# An antibody Fv against the ribonuclease P protein

The starting design is an antibody Fv whose loops cover both a nonpolar patch and a basic loop on its target, the protein component of ribonuclease P from Gammaproteobacteria.

Target: MTSYTFTRELRLLTPAQFKSVFSNPIKASSAEITLLAIPNSEQHPRLGLTVAKRYVKRANQRNRIKRVIRDSFRLNQHNIPHLDIVVLVRNGVMEMENAELNKLIEKLWRKLSRRYNG

Starting design: VH: QVQLVQSGAEVKKPGASVKVSCKGSGYNFADGYIHWVRQAPGQRLEWIGEILPIISLKKYNQKFKGRVTLTVDISASTAYMELSSLRSEDTAVYYCARADLYNEDLIYLDIWGQGTLVTVSS VL: DVVMTQSPLSLPVTPGEPASISCRSSQSLLDDDGDNQLNWYLQKPGQSPQLLIYGASNRASGVPDRFSGSGSGTDFTLKISRVEAEDVGVYYCMQNFHDPDTFGQGTKVEIK

The two are predicted to dock like this:
Amino acid sequence: MTSYTFTRELRLLTPAQFKSVFSNPIKASSAEITLLAIPNSEQHPRLGLTVAKRYVKRANQRNRIKRVIRDSFRLNQHNIPHLDIVVLVRNGVMEMENAELNKLIEKLWRKLSRRYNG
Amino acid sequence: QVQLVQSGAEVKKPGASVKVSCKGSGYNFADGYIHWVRQAPGQRLEWIGEILPIISLKKYNQKFKGRVTLTVDISASTAYMELSSLRSEDTAVYYCARADLYNEDLIYLDIWGQGTLVTVSS
Amino acid sequence: DVVMTQSPLSLPVTPGEPASISCRSSQSLLDDDGDNQLNWYLQKPGQSPQLLIYGASNRASGVPDRFSGSGSGTDFTLKISRVEAEDVGVYYCMQNFHDPDTFGQGTKVEIK
Repeated sequence: MTSYTFTRELRLLTPAQFKSVFSNPIKASSAEITLLAIPNSEQHPRLGLTVAKRYVKRANQRNRIKRVIRDSFRLNQHNIPHLDIVVLVRNGVMEMENAELNKLIEKLWRKLSRRYNG
Repeated sequence: QVQLVQSGAEVKKPGASVKVSCKGSGYNFADGYIHWVRQAPGQRLEWIGEILPIISLKKYNQKFKGRVTLTVDISASTAYMELSSLRSEDTAVYYCARADLYNEDLIYLDIWGQGTLVTVSS
Repeated sequence: DVVMTQSPLSLPVTPGEPASISCRSSQSLLDDDGDNQLNWYLQKPGQSPQLLIYGASNRASGVPDRFSGSGSGTDFTLKISRVEAEDVGVYYCMQNFHDPDTFGQGTKVEIK
């Protein structure tokens, strides 16, 4: 049975892990969200998620955005290539409802996969 | 050693443009913000704007919107600030400064360039 | 724009004595997580600004422990417990919570 849990091993947690992604990433973006990714040597993708206070000032909105993106990643983890992925958001993301945000991020996973598989 | 080195002093006439460069070394230029701040003679520091090089994400002080353009050349580890339609009150020392990308909770300018004097006179 | 007001604007000091600089913001700098978005910079004569304090109370790397920051919301203080000759210059507070980022007028600290 295939697991869809968001375990700790699916996370980018350290500054060194984030820094690795920034060195020469594959990009997939919209006006509101940019994905940056590099191939990893794991058997699964990993997610690093930043929602900066400078762009989303309310804590409940930062937590909502993080939750929607994490849930989408968790549910799509077996279809996303083995990449370390950092998510960067812009202030337009706060205007999006959950369903709209989910639609956007799912489109971006697919765009990232196309750019990687090429 | 992390440092930011700016281009040299400029003298311009009103109505002209100036482009100041800011070259970073000793760190991965793509993973930190570059801010621009100026100081007119005898005046307080004034924030102009910022750019995140990795995604060219820009934010401008509304006071300068329409006259300032921030750009980067990641391969040269260099940020640029271009200010157009210069006026005498734009005479100032222009600084670039770095903010660490890794602290999403607290943003601060930990490394500053040496400053570039721009003089606008007729 | 958020107005940052420093007091005093000029602070002559005797070496070895304490010094205190006030910074008041026209709007609260306290965010939802309890962090104060207030930084202090020192501009020594002929030099670029340098970071002293971030988040109201955190000393930057290499800053001597005679410097301390305190305050919350709209009222902030920078203290120097024993002023040294090398501490002369202009001290600025800066807020980066509200758009645009803004600085105080500066406080010129000089040896009398």

Numbering runs sequentially along each chain and follows no antibody scheme. Binder residues are marked heavy or light, and unmarked residues belong to the target.

Heavy I54 and heavy I55, in CDR-H2, lie across P25, T34, L36 and L88, while heavy L101 and heavy Y102, in CDR-H3, meet F22. Along the basic loop, K53 forms salt bridges with heavy D105, light D31, light D33 and light D35. Its neighbour R54 pairs with heavy E50 and light D101.

All structures and effects described here come from computation, with none measured by experiment. Each trial mutates the running best, initially the starting design, and is ranked against it.

## Around the target's basic loop

Trial 1 evaluates heavy K59P for its effect on binding, and the predicted call is neutral. The lysine holds a positive charge close to R54, whereas proline removes that charge and rests against Y55. Heavy D31 meanwhile loses its contact with F22. These changes may offset one another, or each may matter little, and the mutation is not kept.

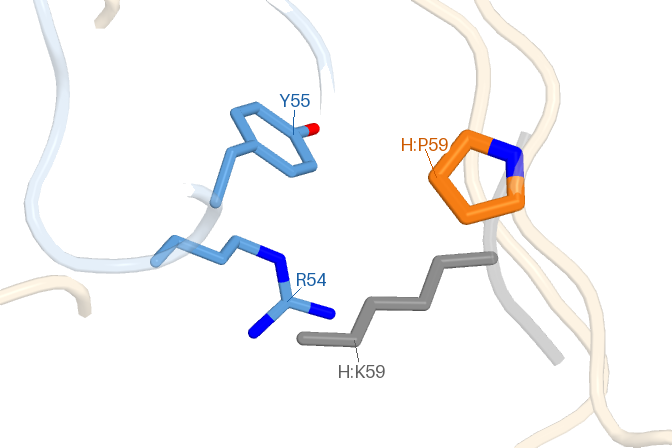
Heavy K59P beside R54 and Y55, with the old side chain in gray, the new one in orange and target residues in blue. In every panel, a dashed line is a polar contact in that particular model; the description keeps to bonds found in a majority of the models.

Carrying heavy Y33W + heavy E50D in trial 2, the binder is expected to attach less firmly. The original tyrosine grazes Y55, and the glutamate packs and pairs with R54. The variant cannot be placed reliably on the target, so its contacts are unknown. A shorter acid may fall short of R54, or the larger ring may crowd Y55. The starting design stays.

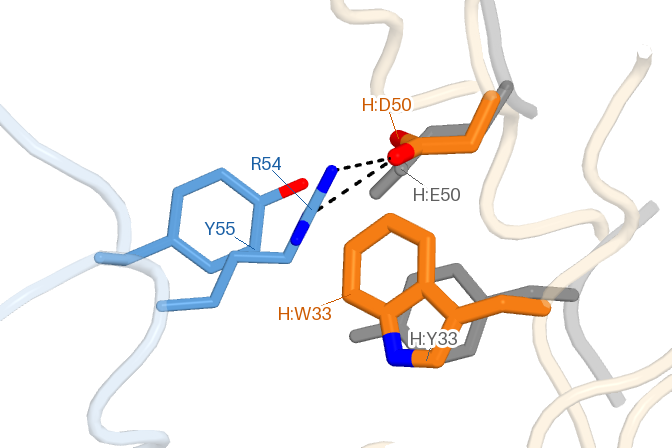
Heavy Y33W + heavy E50D, shown with R54 and Y55.

In trial 3, predicted binding with light H98Y holds. Histidine only brushes K57, and tyrosine finds no lasting partner. The position appears too peripheral for this exchange of rings to matter, and histidine remains.

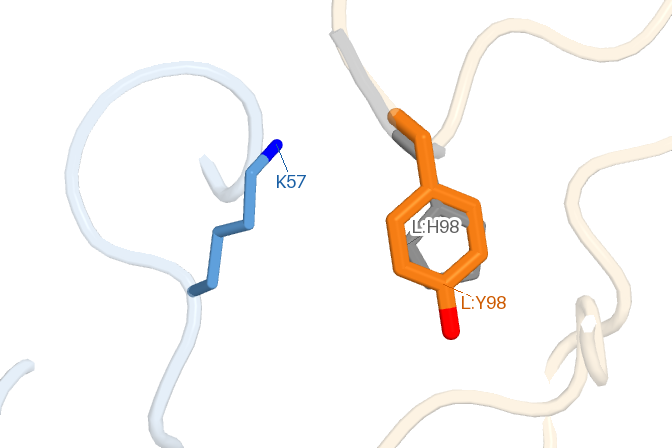
Light H98Y near K57 of the target.

Trial 4 tests heavy N28D + light D32E, and the computed verdict is unfavorable. Heavy N28 sits at the fringe of F22 and S23, while light D32 lies against A59 and hydrogen-bonds to its backbone. No dependable structure emerges for the variant. A bond to backbone demands precise reach, which an extra methylene could spoil, but the heavy mutation may also contribute. Neither is kept.

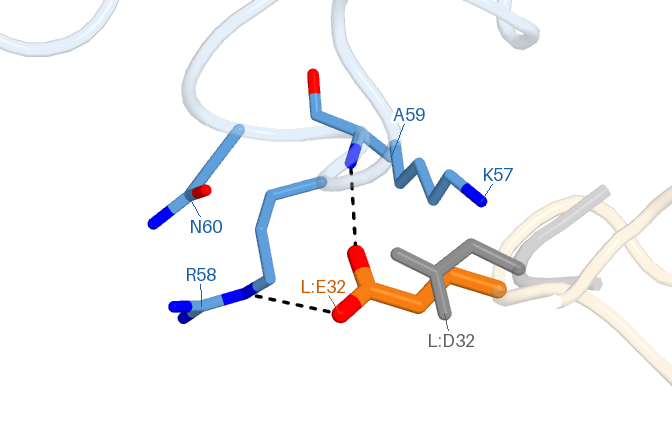
Light D32E alongside K57, R58, A59 and N60.

## CDR-H3, from the F22 helix to K53

With heavy Y102L + heavy D105E in trial 5, the binder is predicted to attach more firmly. The tyrosine lies over F18, K19 and F22, and the smaller leucine settles on P15 and F18. At heavy position 105, the salt bridge to K53 gives way to a hydrogen bond with that residue's backbone, and packing extends to A52.

Neighbours respond as well: heavy D100 pairs with K19, heavy L101 reaches L88 and heavy Y108 hydrogen-bonds to R54, although heavy D31 leaves F22. This suggests that the whole loop seats better, though the credit cannot be divided between the mutations. Both enter the running best.

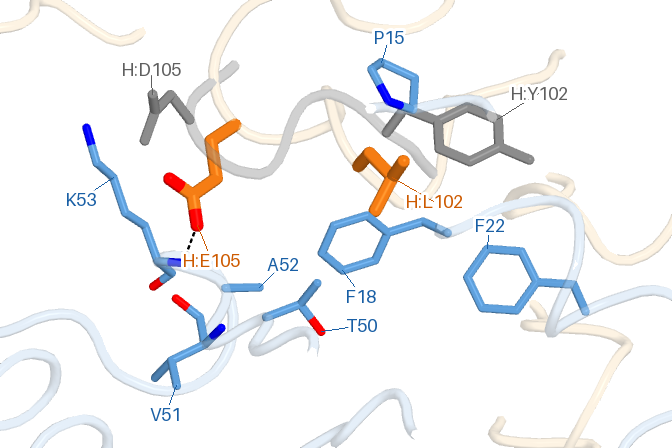
Heavy Y102L + heavy D105E among P15, F18, F22, T50, V51, A52 and K53.

In trial 6, modelled binding with heavy E105N improves greatly. Asparagine still leans on K53 but gives up the glutamate's contact with A52 and its bond to the K53 backbone. Heavy E104 takes over both roles, packing against A52 and bonding to K53 main chain to main chain. The bond from heavy Y108 to R54 disappears.

A short, neutral residue plausibly lets the two backbones align. It may also ease repulsion among the acids gathered around K53, whose charge the light chain already answers. Heavy N105 is carried forward.

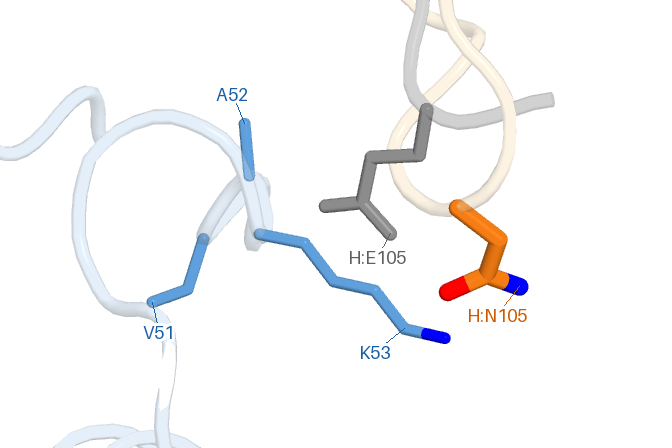
Heavy E105N next to V51, A52 and K53.

Trial 7 evaluates heavy E104I, and the predicted effect on binding is favorable. In the running best, this glutamate also forms a salt bridge with K66. Isoleucine forfeits that bridge, keeps the A52 contact and the backbone bond to K53, and adds packing against T50. Elsewhere, heavy I54 slips off P25.

A carboxylate pays a price for shedding water, so a branched hydrocarbon probably suits the surface of T50 and A52 better, even at the cost of an ion pair. This variant becomes the running best.

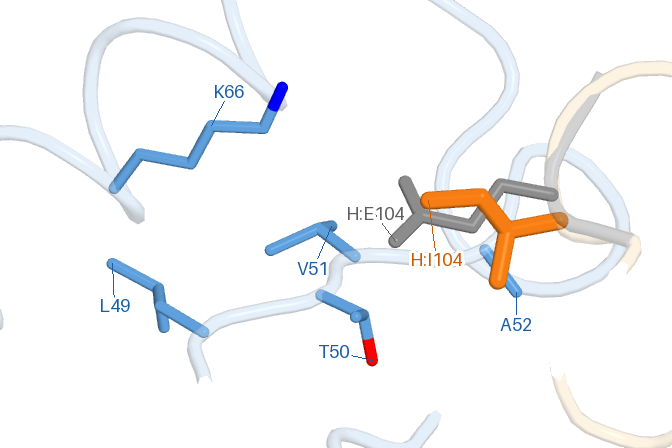
Heavy E104I with L49, T50, V51, A52 and K66.

Carrying heavy D31I + heavy I104D in trial 8, the binder is expected to attach far less firmly. Heavy position 31, which by now rests on K19, switches to F22. Aspartate at heavy position 104 retains A52 but loses both T50 and the backbone bond to K53. Heavy D100 also parts from K19, and heavy L102 from P15.

The result fits a preference for a nonpolar residue over an acid at heavy position 104, although removing the acid beside K19 may share the blame. Both mutations are dropped.

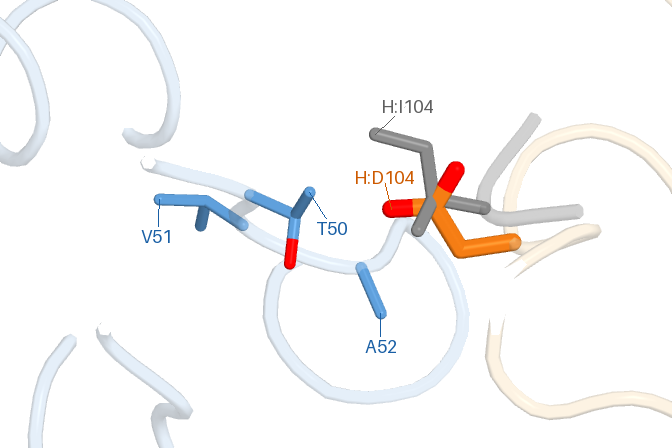
Heavy I104D facing T50, V51 and A52.

## The surroundings of K53, R54 and Y55

In trial 9, computed binding with light N96Y holds steady. Asparagine and tyrosine alike make only glancing contact with R54, so the added ring seems to offer the target nothing new. The running best is unchanged.

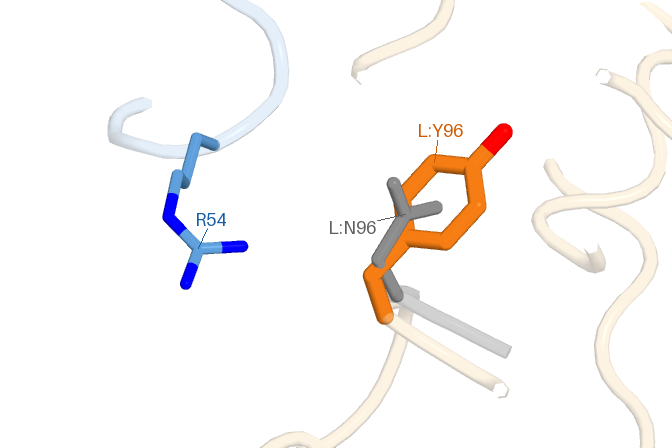
Light N96Y near R54 of the target.

Trial 10 tests heavy L57I + heavy L102F, and the predicted call is strongly unfavorable. Heavy L57 spans Y55 and R90, whereas isoleucine, which branches closer to the backbone, meets only R90. Heavy L102 now covers P15, F18, K19 and F22, and phenylalanine lets go of P15.

Heavy D100 loses its bridge to K19 and heavy I55 leaves L88, while heavy Y33 gains a bond to Y55 and heavy I54 regains P25. The starting design, with tyrosine at heavy position 102, also lacks the P15 contact and the K19 bridge, hinting that an aromatic ring seats the loop differently. Neither mutation is tested alone, and both leucines stay.

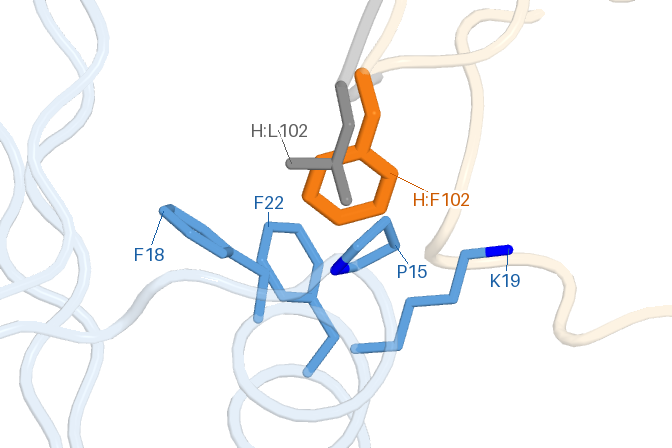
Heavy L102F against P15, F18, K19 and F22.

With light D35E in trial 11, the binder is predicted to attach about as firmly as before. The aspartate forms a salt bridge with K53, while the longer glutamate hardly engages it. Light D31 and light D33 still pair with that lysine, which may explain the tolerance. The aspartate is retained.

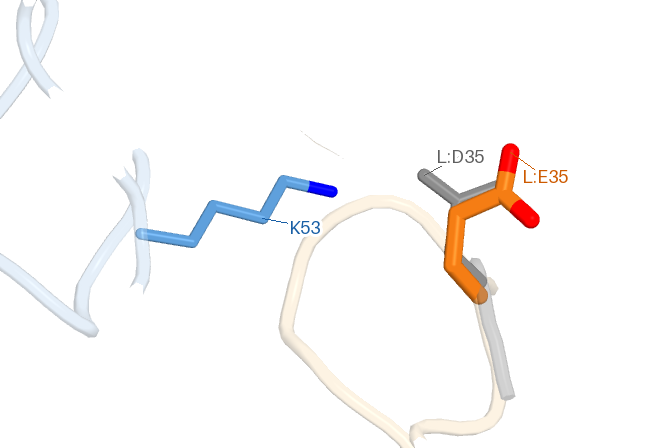
Light D35E beside K53 of the target.

In trial 12, modelled binding with heavy E50Q stays level. Glutamine preserves the packing on R54 and the hydrogen bond to Y55, and it replaces the salt bridge to R54 with a hydrogen bond. Heavy I54 also touches P25 again. Reach and hydrogen bonding appear to matter more here than charge. The running best keeps its glutamate.

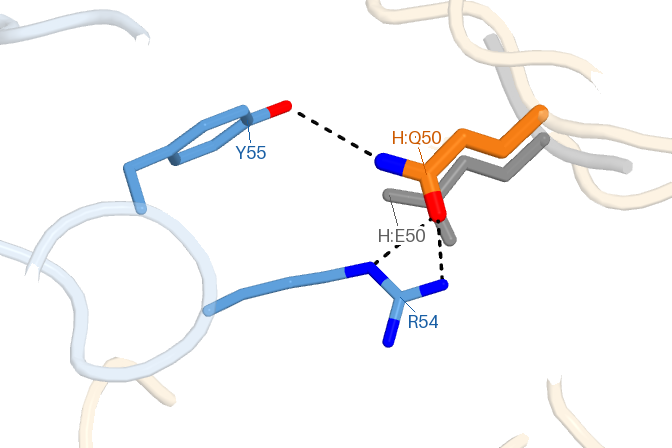
Heavy E50Q with R54 and Y55.

## The nonpolar patch and K19

Trial 13 evaluates heavy I54L, and the computed verdict is neutral. Both isomers lie on F22 and L36 and bond to K27 through the binder's backbone. Leucine adds P25, while across the interface light D32 loses a salt bridge that it has formed with R58. The patch seems to accept either aliphatic shape, and isoleucine stays.

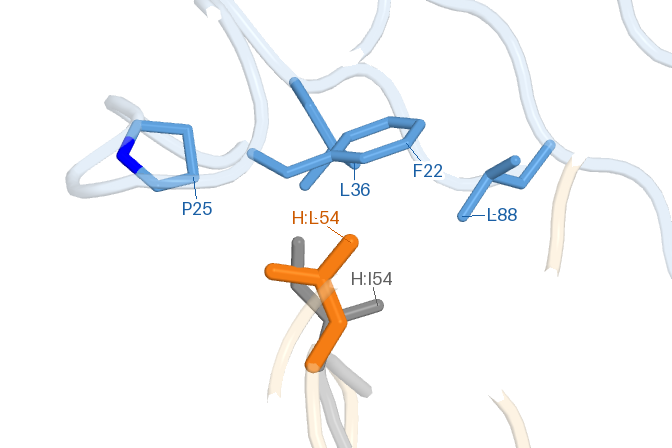
Heavy I54L among F22, P25, L36 and L88.

Carrying heavy D100Y in trial 14, the binder is expected to hold the target less firmly. The aspartate pairs with K19, whereas tyrosine merely skims K19 and P15. Heavy D31 also loses K19, and heavy L102 loses both P15 and K19. Because this mutation comes alone, it is the clearest evidence that the ion pair is useful, perhaps by holding neighbouring side chains against the helix. Heavy D100 remains.

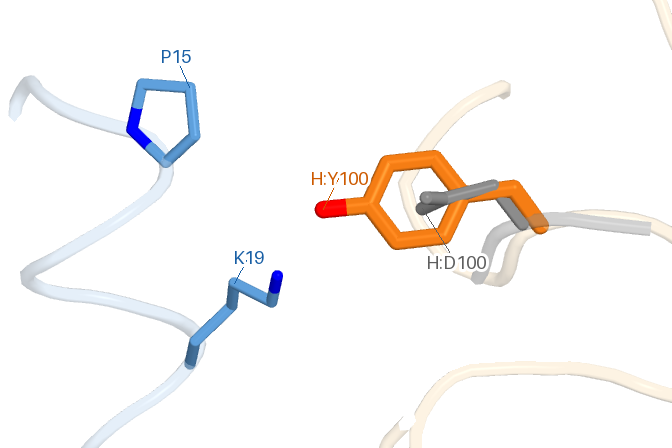
Heavy D100Y beside P15 and K19.

## CDR-H3 and its neighbouring loops

In trial 15, predicted binding with heavy L101Y + light D31W worsens sharply. The tyrosine keeps the leucine's contact with F22 and adds L88, which the leucine no longer reaches. Tryptophan lies on K53 and K57 but cannot reproduce the aspartate's salt bridge to K53.

Heavy I54 and heavy L102 both lose F22, and heavy E50 loses its bond to Y55. New contacts from heavy D31 to F22, heavy I54 to P25 and the heavy N105 backbone to K53 do not compensate. Crowding at F22, the missing charge at K53 or both could be responsible. The pair is discarded.

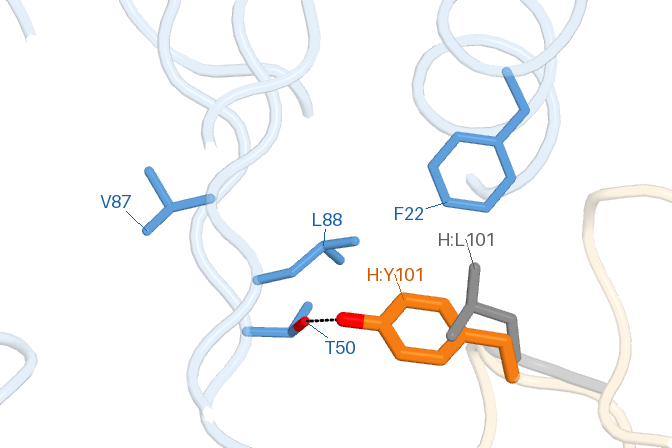
Heavy L101Y with F22, T50, V87 and L88.

Trial 16 tests heavy P53V + heavy I107H, and the predicted call is favorable. Heavy position 53 makes no persistent contact as either proline or valine. Heavy I107 likewise has no partner, but histidine lies against R54, where its flat ring may suit the planar guanidinium group. Heavy Y33 replaces heavy E50 in bonding to Y55, and heavy I54 returns to P25.

Histidine supplies the direct contact, yet replacing proline could also help by letting CDR-H2 relax. Both mutations are carried forward.

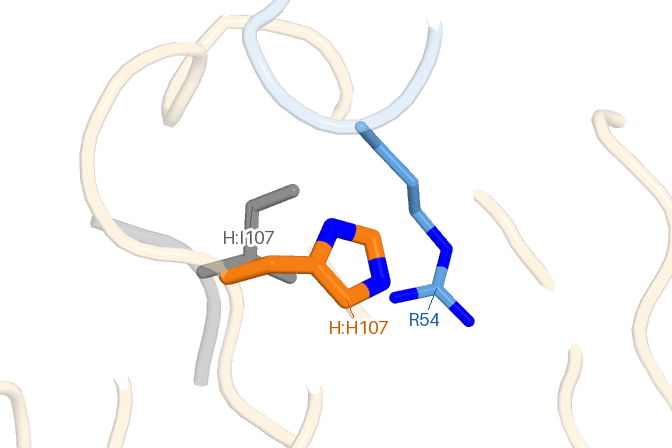
Heavy I107H next to R54 of the target.

## The interface as a whole

The best design of the series carries heavy P53V + heavy Y102L + heavy E104I + heavy D105N + heavy I107H, with the light chain unchanged. It ranks far above the start in predicted binding, and its interface is modelled with confidence.

Final design: VH: QVQLVQSGAEVKKPGASVKVSCKGSGYNFADGYIHWVRQAPGQRLEWIGEILVIISLKKYNQKFKGRVTLTVDISASTAYMELSSLRSEDTAVYYCARADLLNINLHYLDIWGQGTLVTVSS VL: DVVMTQSPLSLPVTPGEPASISCRSSQSLLDDDGDNQLNWYLQKPGQSPQLLIYGASNRASGVPDRFSGSGSGTDFTLKISRVEAEDVGVYYCMQNFHDPDTFGQGTKVEIK

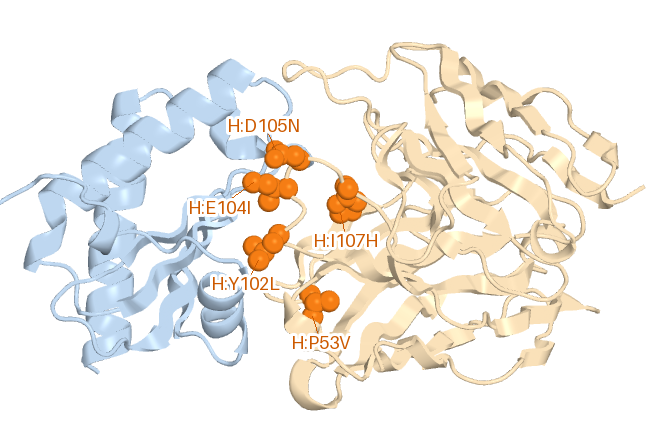
The final complex, with the target in pale blue, the binder in pale orange and side chains that differ from the start as orange spheres.

On the target's nonpolar surfaces, the predictions favor aliphatic side chains of moderate size. Heavy I54 and heavy I55 cover the patch around P25, L36 and L88, heavy L101 and heavy L102 lie on the F22 helix, and heavy L57 spans Y55 and R90. Where CDR-H3 meets A52 and the K53 backbone, they favor uncharged residues: a hydrophobic one at heavy position 104 and a short amide at heavy position 105.

Acids are favored at heavy D100, facing K19, and in CDR-L1, facing K53, R58 and R62. R54 pairs with light D101 and accepts either glutamate or glutamine at heavy position 50. Histidine beside it at heavy position 107 is favored in combination with heavy V53.

The predictions argue against an acid at heavy position 104, glutamate at heavy position 105 and loss of the K19 salt bridge. More tentatively, since the evidence comes from paired mutations, they discourage aromatic rings at heavy positions 101 and 102 and at light position 31. Basic as this target is, they favor negative charge around its charged side chains and close, neutral packing along its backbone.